# Designing a nanobody against a Rugamonas acetyltransferase

The starting design is a nanobody that rests all three CDR loops against strands and neighbouring loops of its target, an acetyltransferase (GNAT) domain-containing protein from Rugamonas. Every structure and binding outcome described here comes from computation, not experiment.

Target sequence: MGRVQWVSVLLGKQQAGIAMLELAPPEFCYVADMIIASRFRRRGIGSWFLAAIEQYALGHGSKRLLLQAVAGTEAFYAARQFVSDPYVPIFLKKDLPILQRKVFSAGPG

Starting design: QVQLVESGGGLVQVGGSLRLSCVVSGSKLPLPLIGWYRQAPGKRREMVADITFFGRTNYAGSVKGRFTISRDNAKKTSYLQMNNVKPEDTGVYYCRLQRIGSYWGQGTQVTVSS

The two are predicted to dock like this:
């Protein structure tokens, strides 16, 4: 397992954002830093990038995203279902959706 | 403005011990990756040890078993405990904070005397 992962979002050939992640065993993906280039802000790219980070974290077995919001960004994360972490209150967490297999069974009502 | 200040360098005898400290100021966010690097005269700066926010460490082979990196997240400080030092450990030791962009301290001299 790498100690730190670097991920980016591109619009065409332009880097619109970059994030630094630590895949913390066994259950968390820590978003240690995240920047959206100023010319791309307020265009929904932040939400899209977080969703992409969520998918990346799920692919690596994480159950939660963990981060600390920069002052002034708390509403952005609250609107995206981040809540205070019960174990480390200065952090925000978001529980990730569980991957499900469809199971066929007889006679559902 | 992020600043890194190393301290604890000095003269140490072969086989001795020394503890370096790096205090990070000016960052309101957690410190994702803190490292110690060193540079001997005429050589390239090389990694010695680093430590992630959750405490996962990595060491250069030449220091493994002799040096220990640690961090105190509340104090935004990293420590490098140098035990059983050797002449080849002589150099300027730099603290590095790695996030999106890197920040470096000014360095602290460690000189190992025989």
């Amino acid at each position: 397992m790498g100690r730190v992962q670097w991920v980016s979002v591109l619009l065409g050939k332009q880097q619109a954002g970059i994030a630094m992640l630590e895949l913390a065993p066994p259950e968390f993906c820590y978003v240690a830093d995240m920047i959206i280039a100023s010319r791309f802000r307020r265009r929904g790219i932040g939400s899209w990038f977080l969703a992409a980070i969520e998918q990346y974290a799920l692919g690596h077995g994480s159950k939660r995203l963990l981060l600390q919001a920069v002052a002034g960004t708390e509403a952005f994360y609250a609107a995206r279902q981040f809540v205070s972490d019960p174990y480390v209150p200065i952090f925000l967490k978001k529980d990730l959706p569980i991957l499900q297999r469809k199971v066929f069974s007889a006679g559902p009502g | 403005q992020v600043q890194l200040v190393e301290s604890g360098g000095g003269l140490v005898q072969v086989g001795g011990s020394l503890r370096l400290s790096c205090v990070v100021s000016g960052s309101k966010l957690p410190l994702p990756l803190i490292g110690w690097y060193r540079q001997a005269p005429g050589k390239r700066r090389e990694m010695v040890a680093d430590i992630t926010f959750f405490g996962r460490t990595n060491y250069a082979g030449s220091v493994k078993g002799r040096f220990t990196i640690s961090r105190d997240n509340a104090k935004k400080t990293s420590y490098l405990q140098m035990n059983n030092v050797k002449p080849e450990d002589t150099g300027v030791y730099y603290c590095r904070l790695q996030r999106i962009g890197s920040y470096w301290g000014q360095g602290t001299q460690v000189t190992v005397s025989s």

Numbering is sequential along each chain and follows no antibody scheme. In CDR1, Leu29 and Pro30 lie against target Gln68, Val70 and Phe91, while Pro32 and Leu33 cover target Met20. CDR2 gathers around target Arg3 and Glu22 and lays Phe53 and Phe54 on target Tyr30. In CDR3, Gln98 meets target Trp6, Arg99 pairs with target Asp33, and Ile100 sits among mostly hydrophobic residues.

1. What happens on changing proline 30 to glutamate and phenylalanine 53 to leucine? Predicted affinity falls sharply, so the start remains the working design. Both original residues touch target Phe91, and the variant has no reliable placement. Adding charge and removing a ring beside this aromatic patch may each be costly, but their effects cannot be separated.

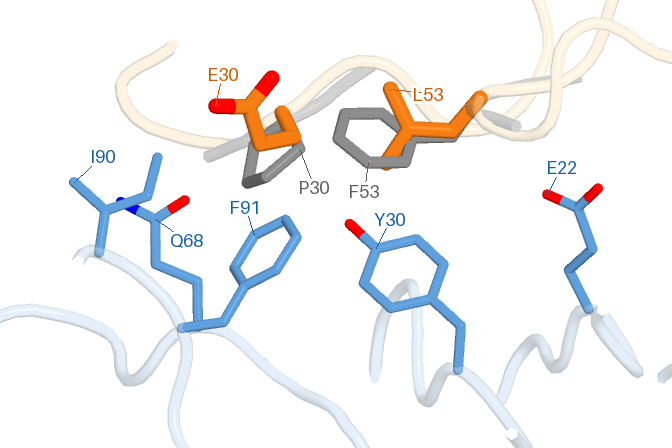
Proline 30 to glutamate and phenylalanine 53 to leucine are overlaid on the earlier pose near target Tyr30 and Phe91, with old side chains gray, new ones orange and target residues blue. Only one of the repeated predictions is pictured each time, with dashes for its possible hydrogen bonds; a bond that most other predictions lack is treated as absent in the text.

2. How does changing asparagine 58 to aspartate in CDR2 affect binding? Predicted affinity increases, and Asp58 enters the working design. Asparagine rests against target Arg3, whereas aspartate only grazes it. Contact alone does not explain the gain, though longer-range attraction to the positive arginine might.

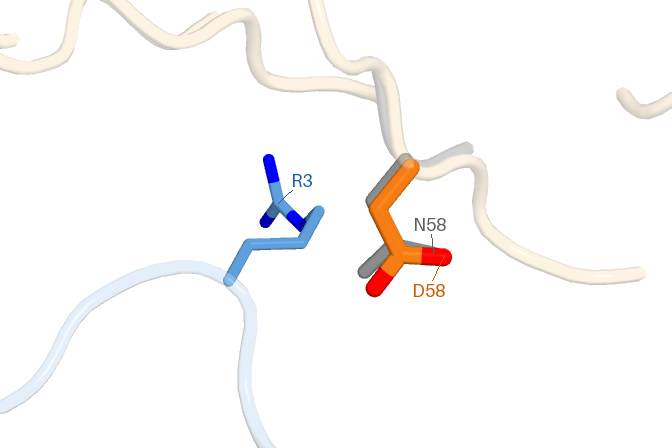
Asparagine 58 to aspartate is shown beside target Arg3.

3. What follows from changing proline 30 to isoleucine, proline 32 to asparagine and aspartate 58 to glutamate? The variant is predicted to bind more weakly and is set aside. Ile30 leaves target Gln68 and Phe91 for Val70, Asn32 brings a polar amide to target Met20 and Ala32, and Glu58 forms a salt bridge with target Arg3. Binder Leu31 also gains backbone hydrogen bonds. Poorer hydrophobic packing in CDR1 may outweigh these polar additions.

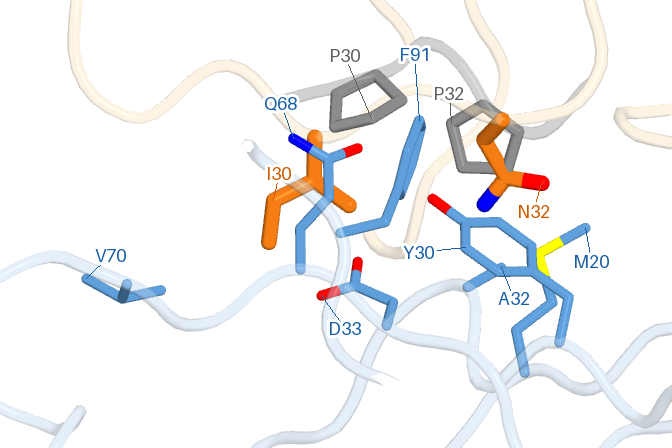
Proline 30 to isoleucine and proline 32 to asparagine appear with target Met20, Ala32, Val70 and Phe91.

4. What does changing leucine 29 to phenylalanine do in CDR1? Predicted affinity is essentially unchanged, and the working design keeps leucine. Leu29 lies against target Gln68 and Val70, while the ring merely brushes Gln68. The extra bulk seems to find no useful surface in this variant.

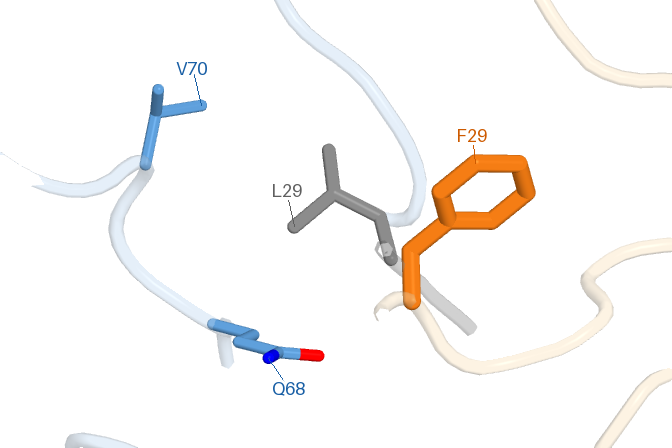
Leucine 29 to phenylalanine is drawn with target Gln68 and Val70.

5. What comes of changing glutamine 98 to methionine in CDR3? The change is predicted to weaken binding greatly and is dropped. Gln98 leans on target Trp6, but with methionine no dependable complex emerges. Methionine usually suits an aromatic neighbour, so that contact leaves the loss unexplained.

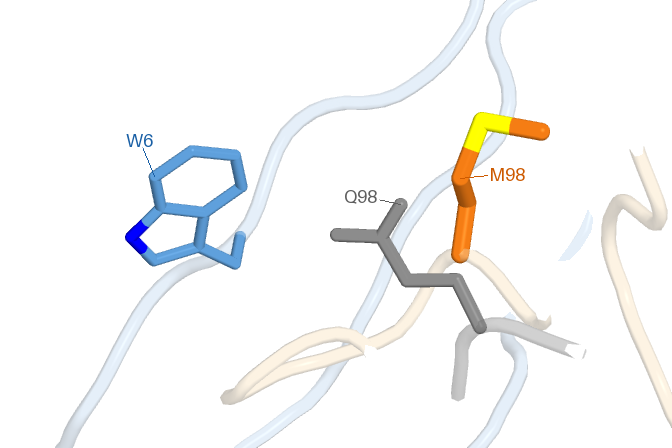
Glutamine 98 to methionine is shown next to target Trp6.

6. How does the design respond to changing leucine 33 to tyrosine and phenylalanine 53 to methionine? Predicted affinity decreases steeply, and neither is kept. Leu33 covers target Met20, and Phe53 meets target Tyr30 and Phe91; the variant's position is uncertain. Crowding by tyrosine, loss of the ring at 53, or both could be responsible.

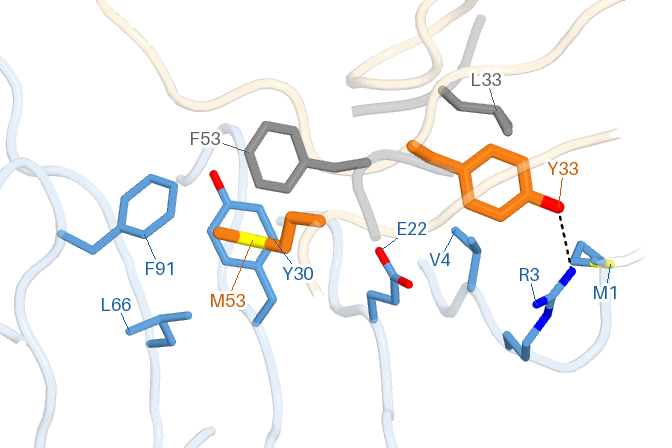
Leucine 33 to tyrosine and phenylalanine 53 to methionine appear near target Val4, Glu22, Tyr30 and Phe91.

7. What is the effect of changing arginine 56 to lysine and isoleucine 100 to methionine? The variant is predicted to bind far more weakly and is discarded. Arg56 hydrogen-bonds to target Arg3 and Leu23, while Ile100 nestles among target Ile18, Ala19, Met34 and Ile35. No trustworthy arrangement replaces this. Although both changes preserve chemical class, lysine lacks arginine's broad bonding group and methionine lacks isoleucine's branch, and either could matter.

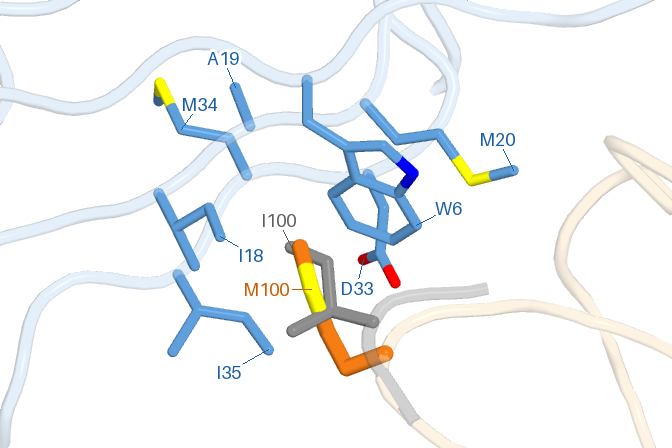
Isoleucine 100 to methionine is shown among target Ile18, Asp33, Met34 and Ile35.

8. What results from changing leucine 29 to phenylalanine together with proline 30 to tyrosine? Predicted affinity rises, and both join the working design. Phe29 adds target Ala69 to leucine's contacts. The binder's new Tyr30 keeps target Phe91, reaches Val88 and Ile90, and makes a backbone hydrogen bond to Gln68. Since Phe29 alone is neutral, the gain seems to need the change at 30, perhaps because removing proline frees the backbone.

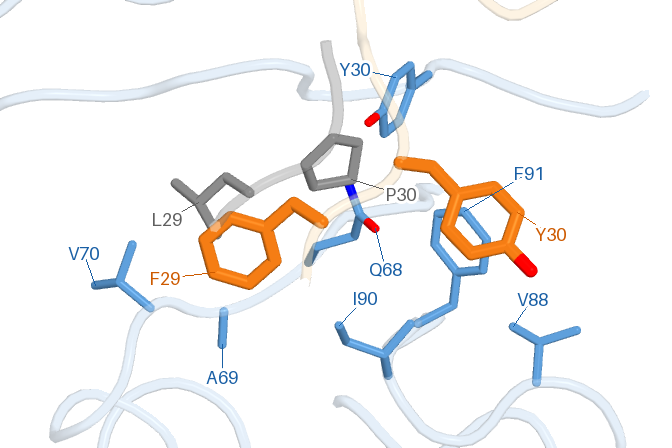
Leucine 29 to phenylalanine and proline 30 to tyrosine are drawn with target Gln68, Val70, Ile90 and Phe91.

9. What about changing leucine 33 to phenylalanine, aspartate 50 to glycine and threonine 52 to isoleucine? Together they are predicted to weaken binding severely, and none is retained. The variant cannot be placed with confidence. Glycine cannot make Asp50's salt bridge to target Arg3, isoleucine lacks Thr52's hydroxyl for bonding to target Glu22, and phenylalanine may crowd target Met20. Any of these could contribute.

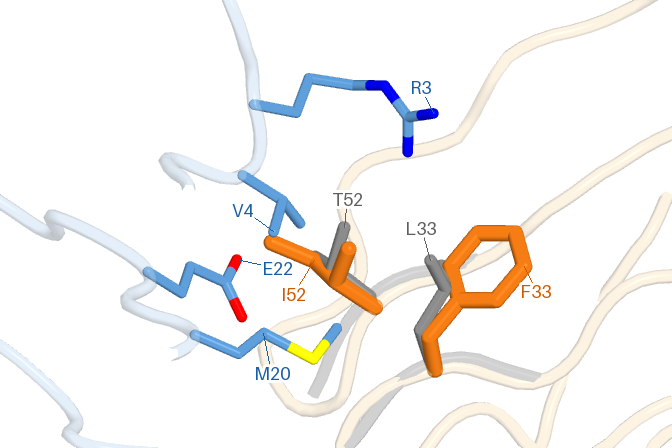
Threonine 52 to isoleucine and leucine 33 to phenylalanine are overlaid on the earlier pose near target Arg3, Met20 and Glu22.

10. What happens on changing the binder's tyrosine 30 to alanine, leucine 33 to valine and arginine 56 to tyrosine? This variant is predicted to bind more tightly and becomes the working design. Ala30 gives up target Val88 and Ile90 but keeps Phe91 and the backbone bond to Gln68, which binder Lys28 now also bonds. Val33 still covers target Met20. Tyr56 trades arginine's links to target Arg3, Glu22 and Leu23 for contact with Met1 and Gly2, and binder Asp50 loses its salt bridge. A ring may suit the start of the target chain, though no change is isolated.

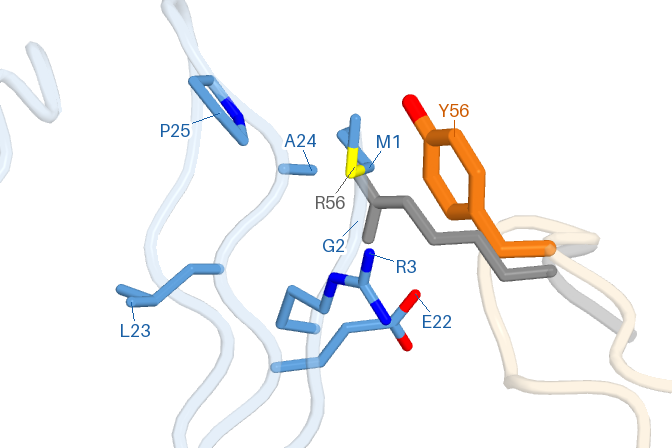
Arginine 56 to tyrosine is shown with target Met1, Gly2, Arg3 and Glu22.

11. How does changing phenylalanine 53 to arginine play out? Predicted affinity decreases, so Phe53 stays. Arginine still reaches target Tyr30 and Phe91, but binder Thr52 and Phe54 lose hydrogen bonds to target Glu22, and binder Val33 shifts from target Met20 to Val4 and Glu22. The flexible, charged side chain appears to disturb its neighbours' fit.

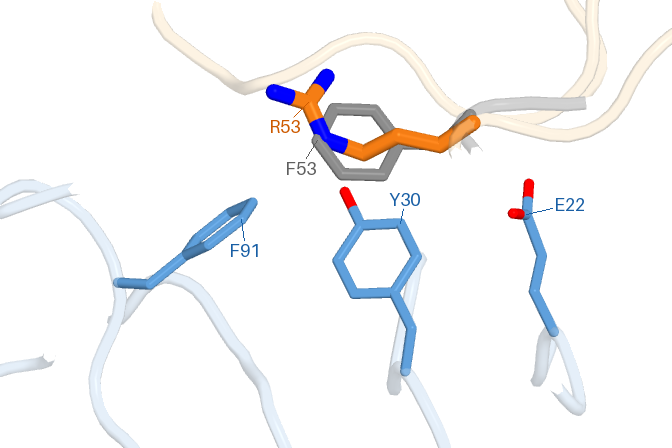
Phenylalanine 53 to arginine appears beside target Glu22, Tyr30 and Phe91.

12. What follows from changing tyrosine 56 to isoleucine and arginine 99 to glutamate? Predicted affinity falls a long way, and both are dropped. No convincing complex is modelled. Arg99 forms a salt bridge with target Asp33, which glutamate would probably repel, although removing the ring from target Met1 and Gly2 may also count.

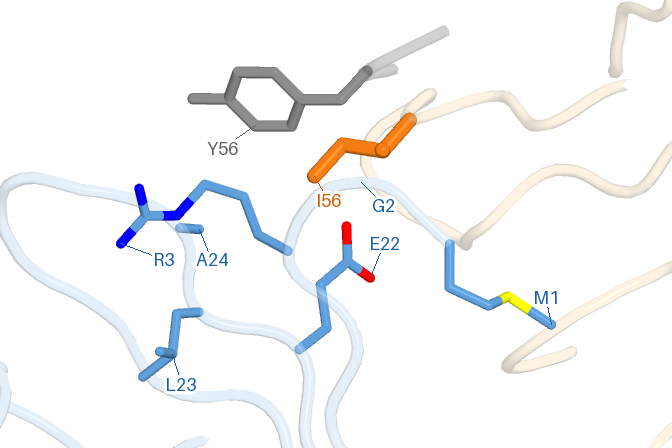
Tyrosine 56 to isoleucine is drawn near target Met1, Gly2 and Arg3.

13. What comes of changing lysine 28 to serine, phenylalanine 54 to arginine and tyrosine 56 to glutamine? The variant is predicted to bind much more weakly, leaving the working design as it is. Its placement is unresolved. Lys28 has a backbone bond to target Gln68 that serine could in principle keep, so the likelier costs are the lost rings, Phe54 against target Ala24, Phe28 and Tyr30, and Tyr56 against target Met1.

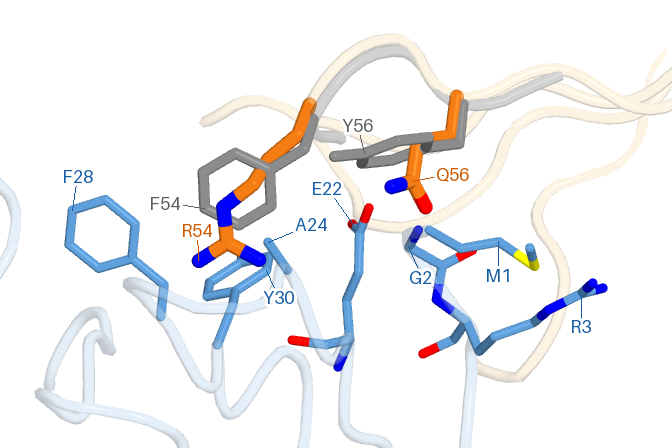
Phenylalanine 54 to arginine and tyrosine 56 to glutamine are overlaid on the earlier pose near target Met1, Phe28 and Tyr30.

14. What does changing isoleucine 100 to leucine do? It is predicted to weaken binding and is not kept. Leucine still touches target Ile18 and Ile35, but exchanges Met34 for Ala19 and Met20 and loses the backbone hydrogen bond to Asp33. Moving the branch by one carbon may shift how CDR3 meets the strand.

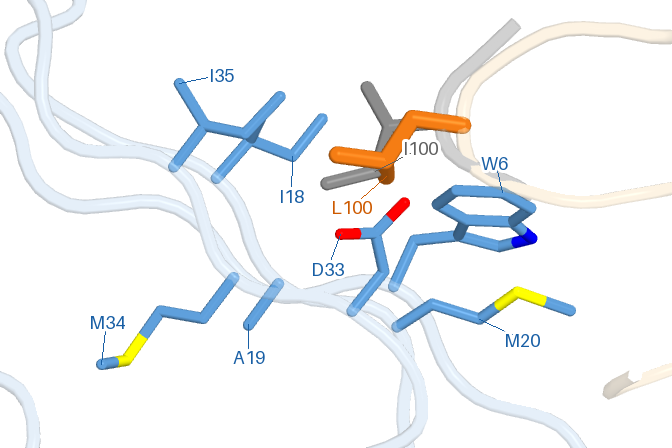
Isoleucine 100 to leucine is shown among target Ile18, Met20, Asp33 and Met34.

15. What is the effect of changing tyrosine 56 to phenylalanine? Predicted affinity holds about level, and Tyr56 remains. The ring now rests on target Arg3 instead of Met1 and Gly2. This suggests that the hydroxyl is dispensable and that a ring has more than one acceptable seat here.

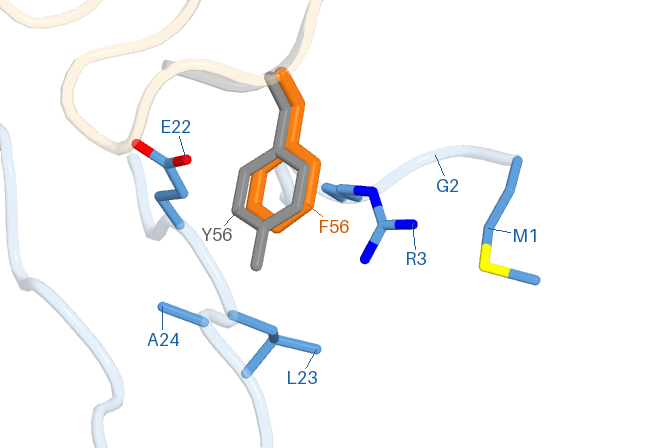
Tyrosine 56 to phenylalanine appears with target Met1, Gly2 and Arg3.

16. How does the design respond to changing alanine 30 to proline and tyrosine 56 to asparagine? Predicted affinity decreases greatly, and neither carries forward. Pro30 touches target Gln68 and Phe91 but loses the backbone hydrogen bond, plausibly because proline has no amide hydrogen. Asn56 leaves target Met1 and Gly2 to bond with Arg3 and Glu22, and binder Asp50 regains its salt bridge. These polar gains apparently cannot offset the losses.

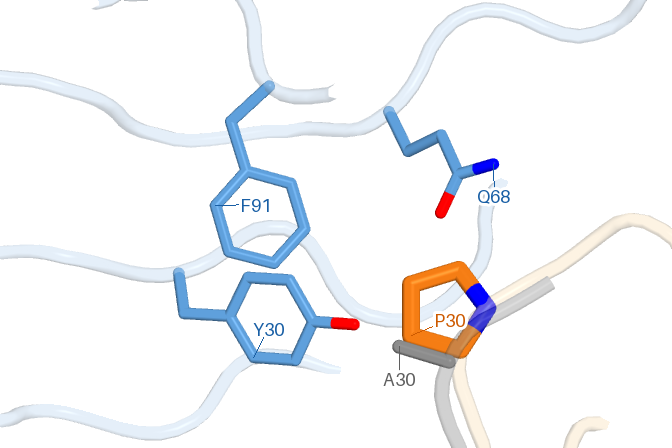
Alanine 30 to proline is drawn beside target Tyr30, Gln68 and Phe91.

17. What results from changing phenylalanine 29 to serine and proline 32 to threonine? The pair is predicted to weaken binding substantially and is discarded. Ser29 has no lasting contact, where the ring covers target Gln68 and Val70, and Thr32 keeps target Ala32 but loses Met20. Binder Lys28 and Ala30 also lose their backbone bonds to target Gln68, suggesting that much of CDR1 slips, despite a new bond from binder Leu31 to target Tyr30.

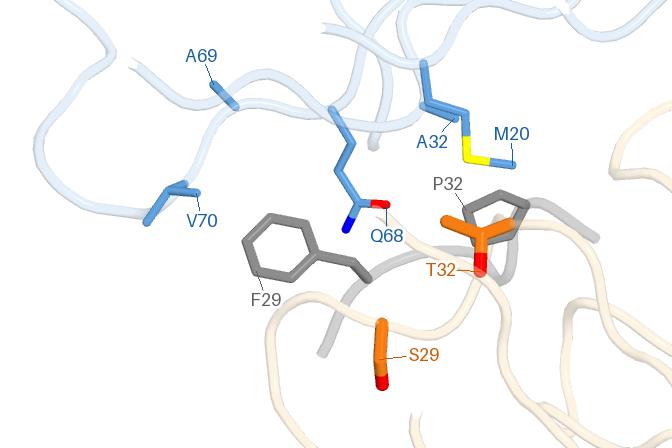
Phenylalanine 29 to serine and proline 32 to threonine appear with target Met20, Ala32, Gln68 and Val70.

18. What happens on changing phenylalanine 54 to leucine? Predicted affinity falls sharply, so Phe54 stays. Its ring lies against target Glu22, Ala24, Phe28 and Tyr30, whereas the leucine variant finds no well-defined position. Because this change stands alone, it suggests that the site needs a broad, flat ring as well as hydrophobicity.

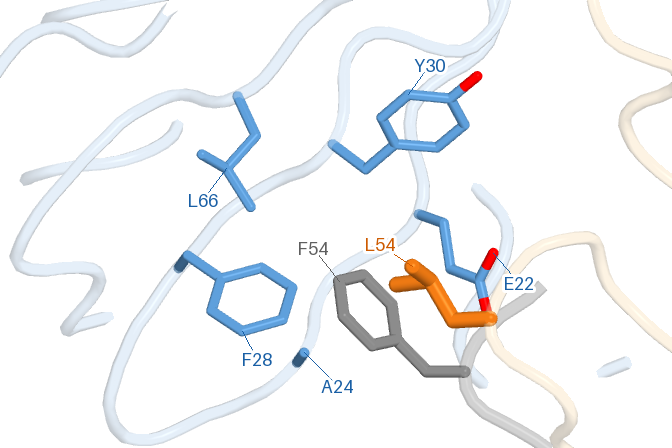
Phenylalanine 54 to leucine is shown with target Glu22, Ala24, Phe28 and Tyr30.

The best design overall is variant 10, which differs from the start by carrying Phe29, Ala30, Val33, Tyr56 and Asp58. It is predicted to bind far more tightly than the start, and confidence in its modelled interface is moderate.

Final design: QVQLVESGGGLVQVGGSLRLSCVVSGSKFALPVIGWYRQAPGKRREMVADITFFGYTDYAGSVKGRFTISRDNAKKTSYLQMNNVKPEDTGVYYCRLQRIGSYWGQGTQVTVSS

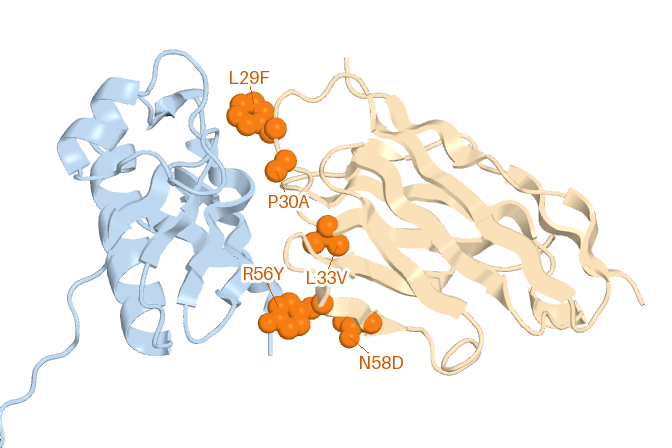
The whole final complex is shown with the target pale blue, the binder pale orange and side chains that differ from the start as orange spheres.

Against this target, the predictions favor a CDR1 with a large hydrophobic residue at 29 beside target Val70, and a residue at 30 whose backbone can bond to target Gln68; alanine suffices. Compact, nonpolar Pro32 and Val33 cover target Met20. In CDR2 they favor Thr52 bonding to target Glu22, phenylalanines at 53 and especially 54 around target Tyr30, either tyrosine or phenylalanine at 56, and aspartate at 58. In CDR3 they favor Gln98 against target Trp6, positive Arg99 opposite target Asp33, and beta-branched Ile100 beside target Ile18 and Ile35.

The clearest changes to avoid, each predicted to weaken binding on its own, are arginine at 53, leucine at 54 or 100, and methionine at 98. The predictions also disfavor proline at 30, polar residues at 29 and 32, rings at 33 and negative charge at 99, though that evidence comes only from combined changes.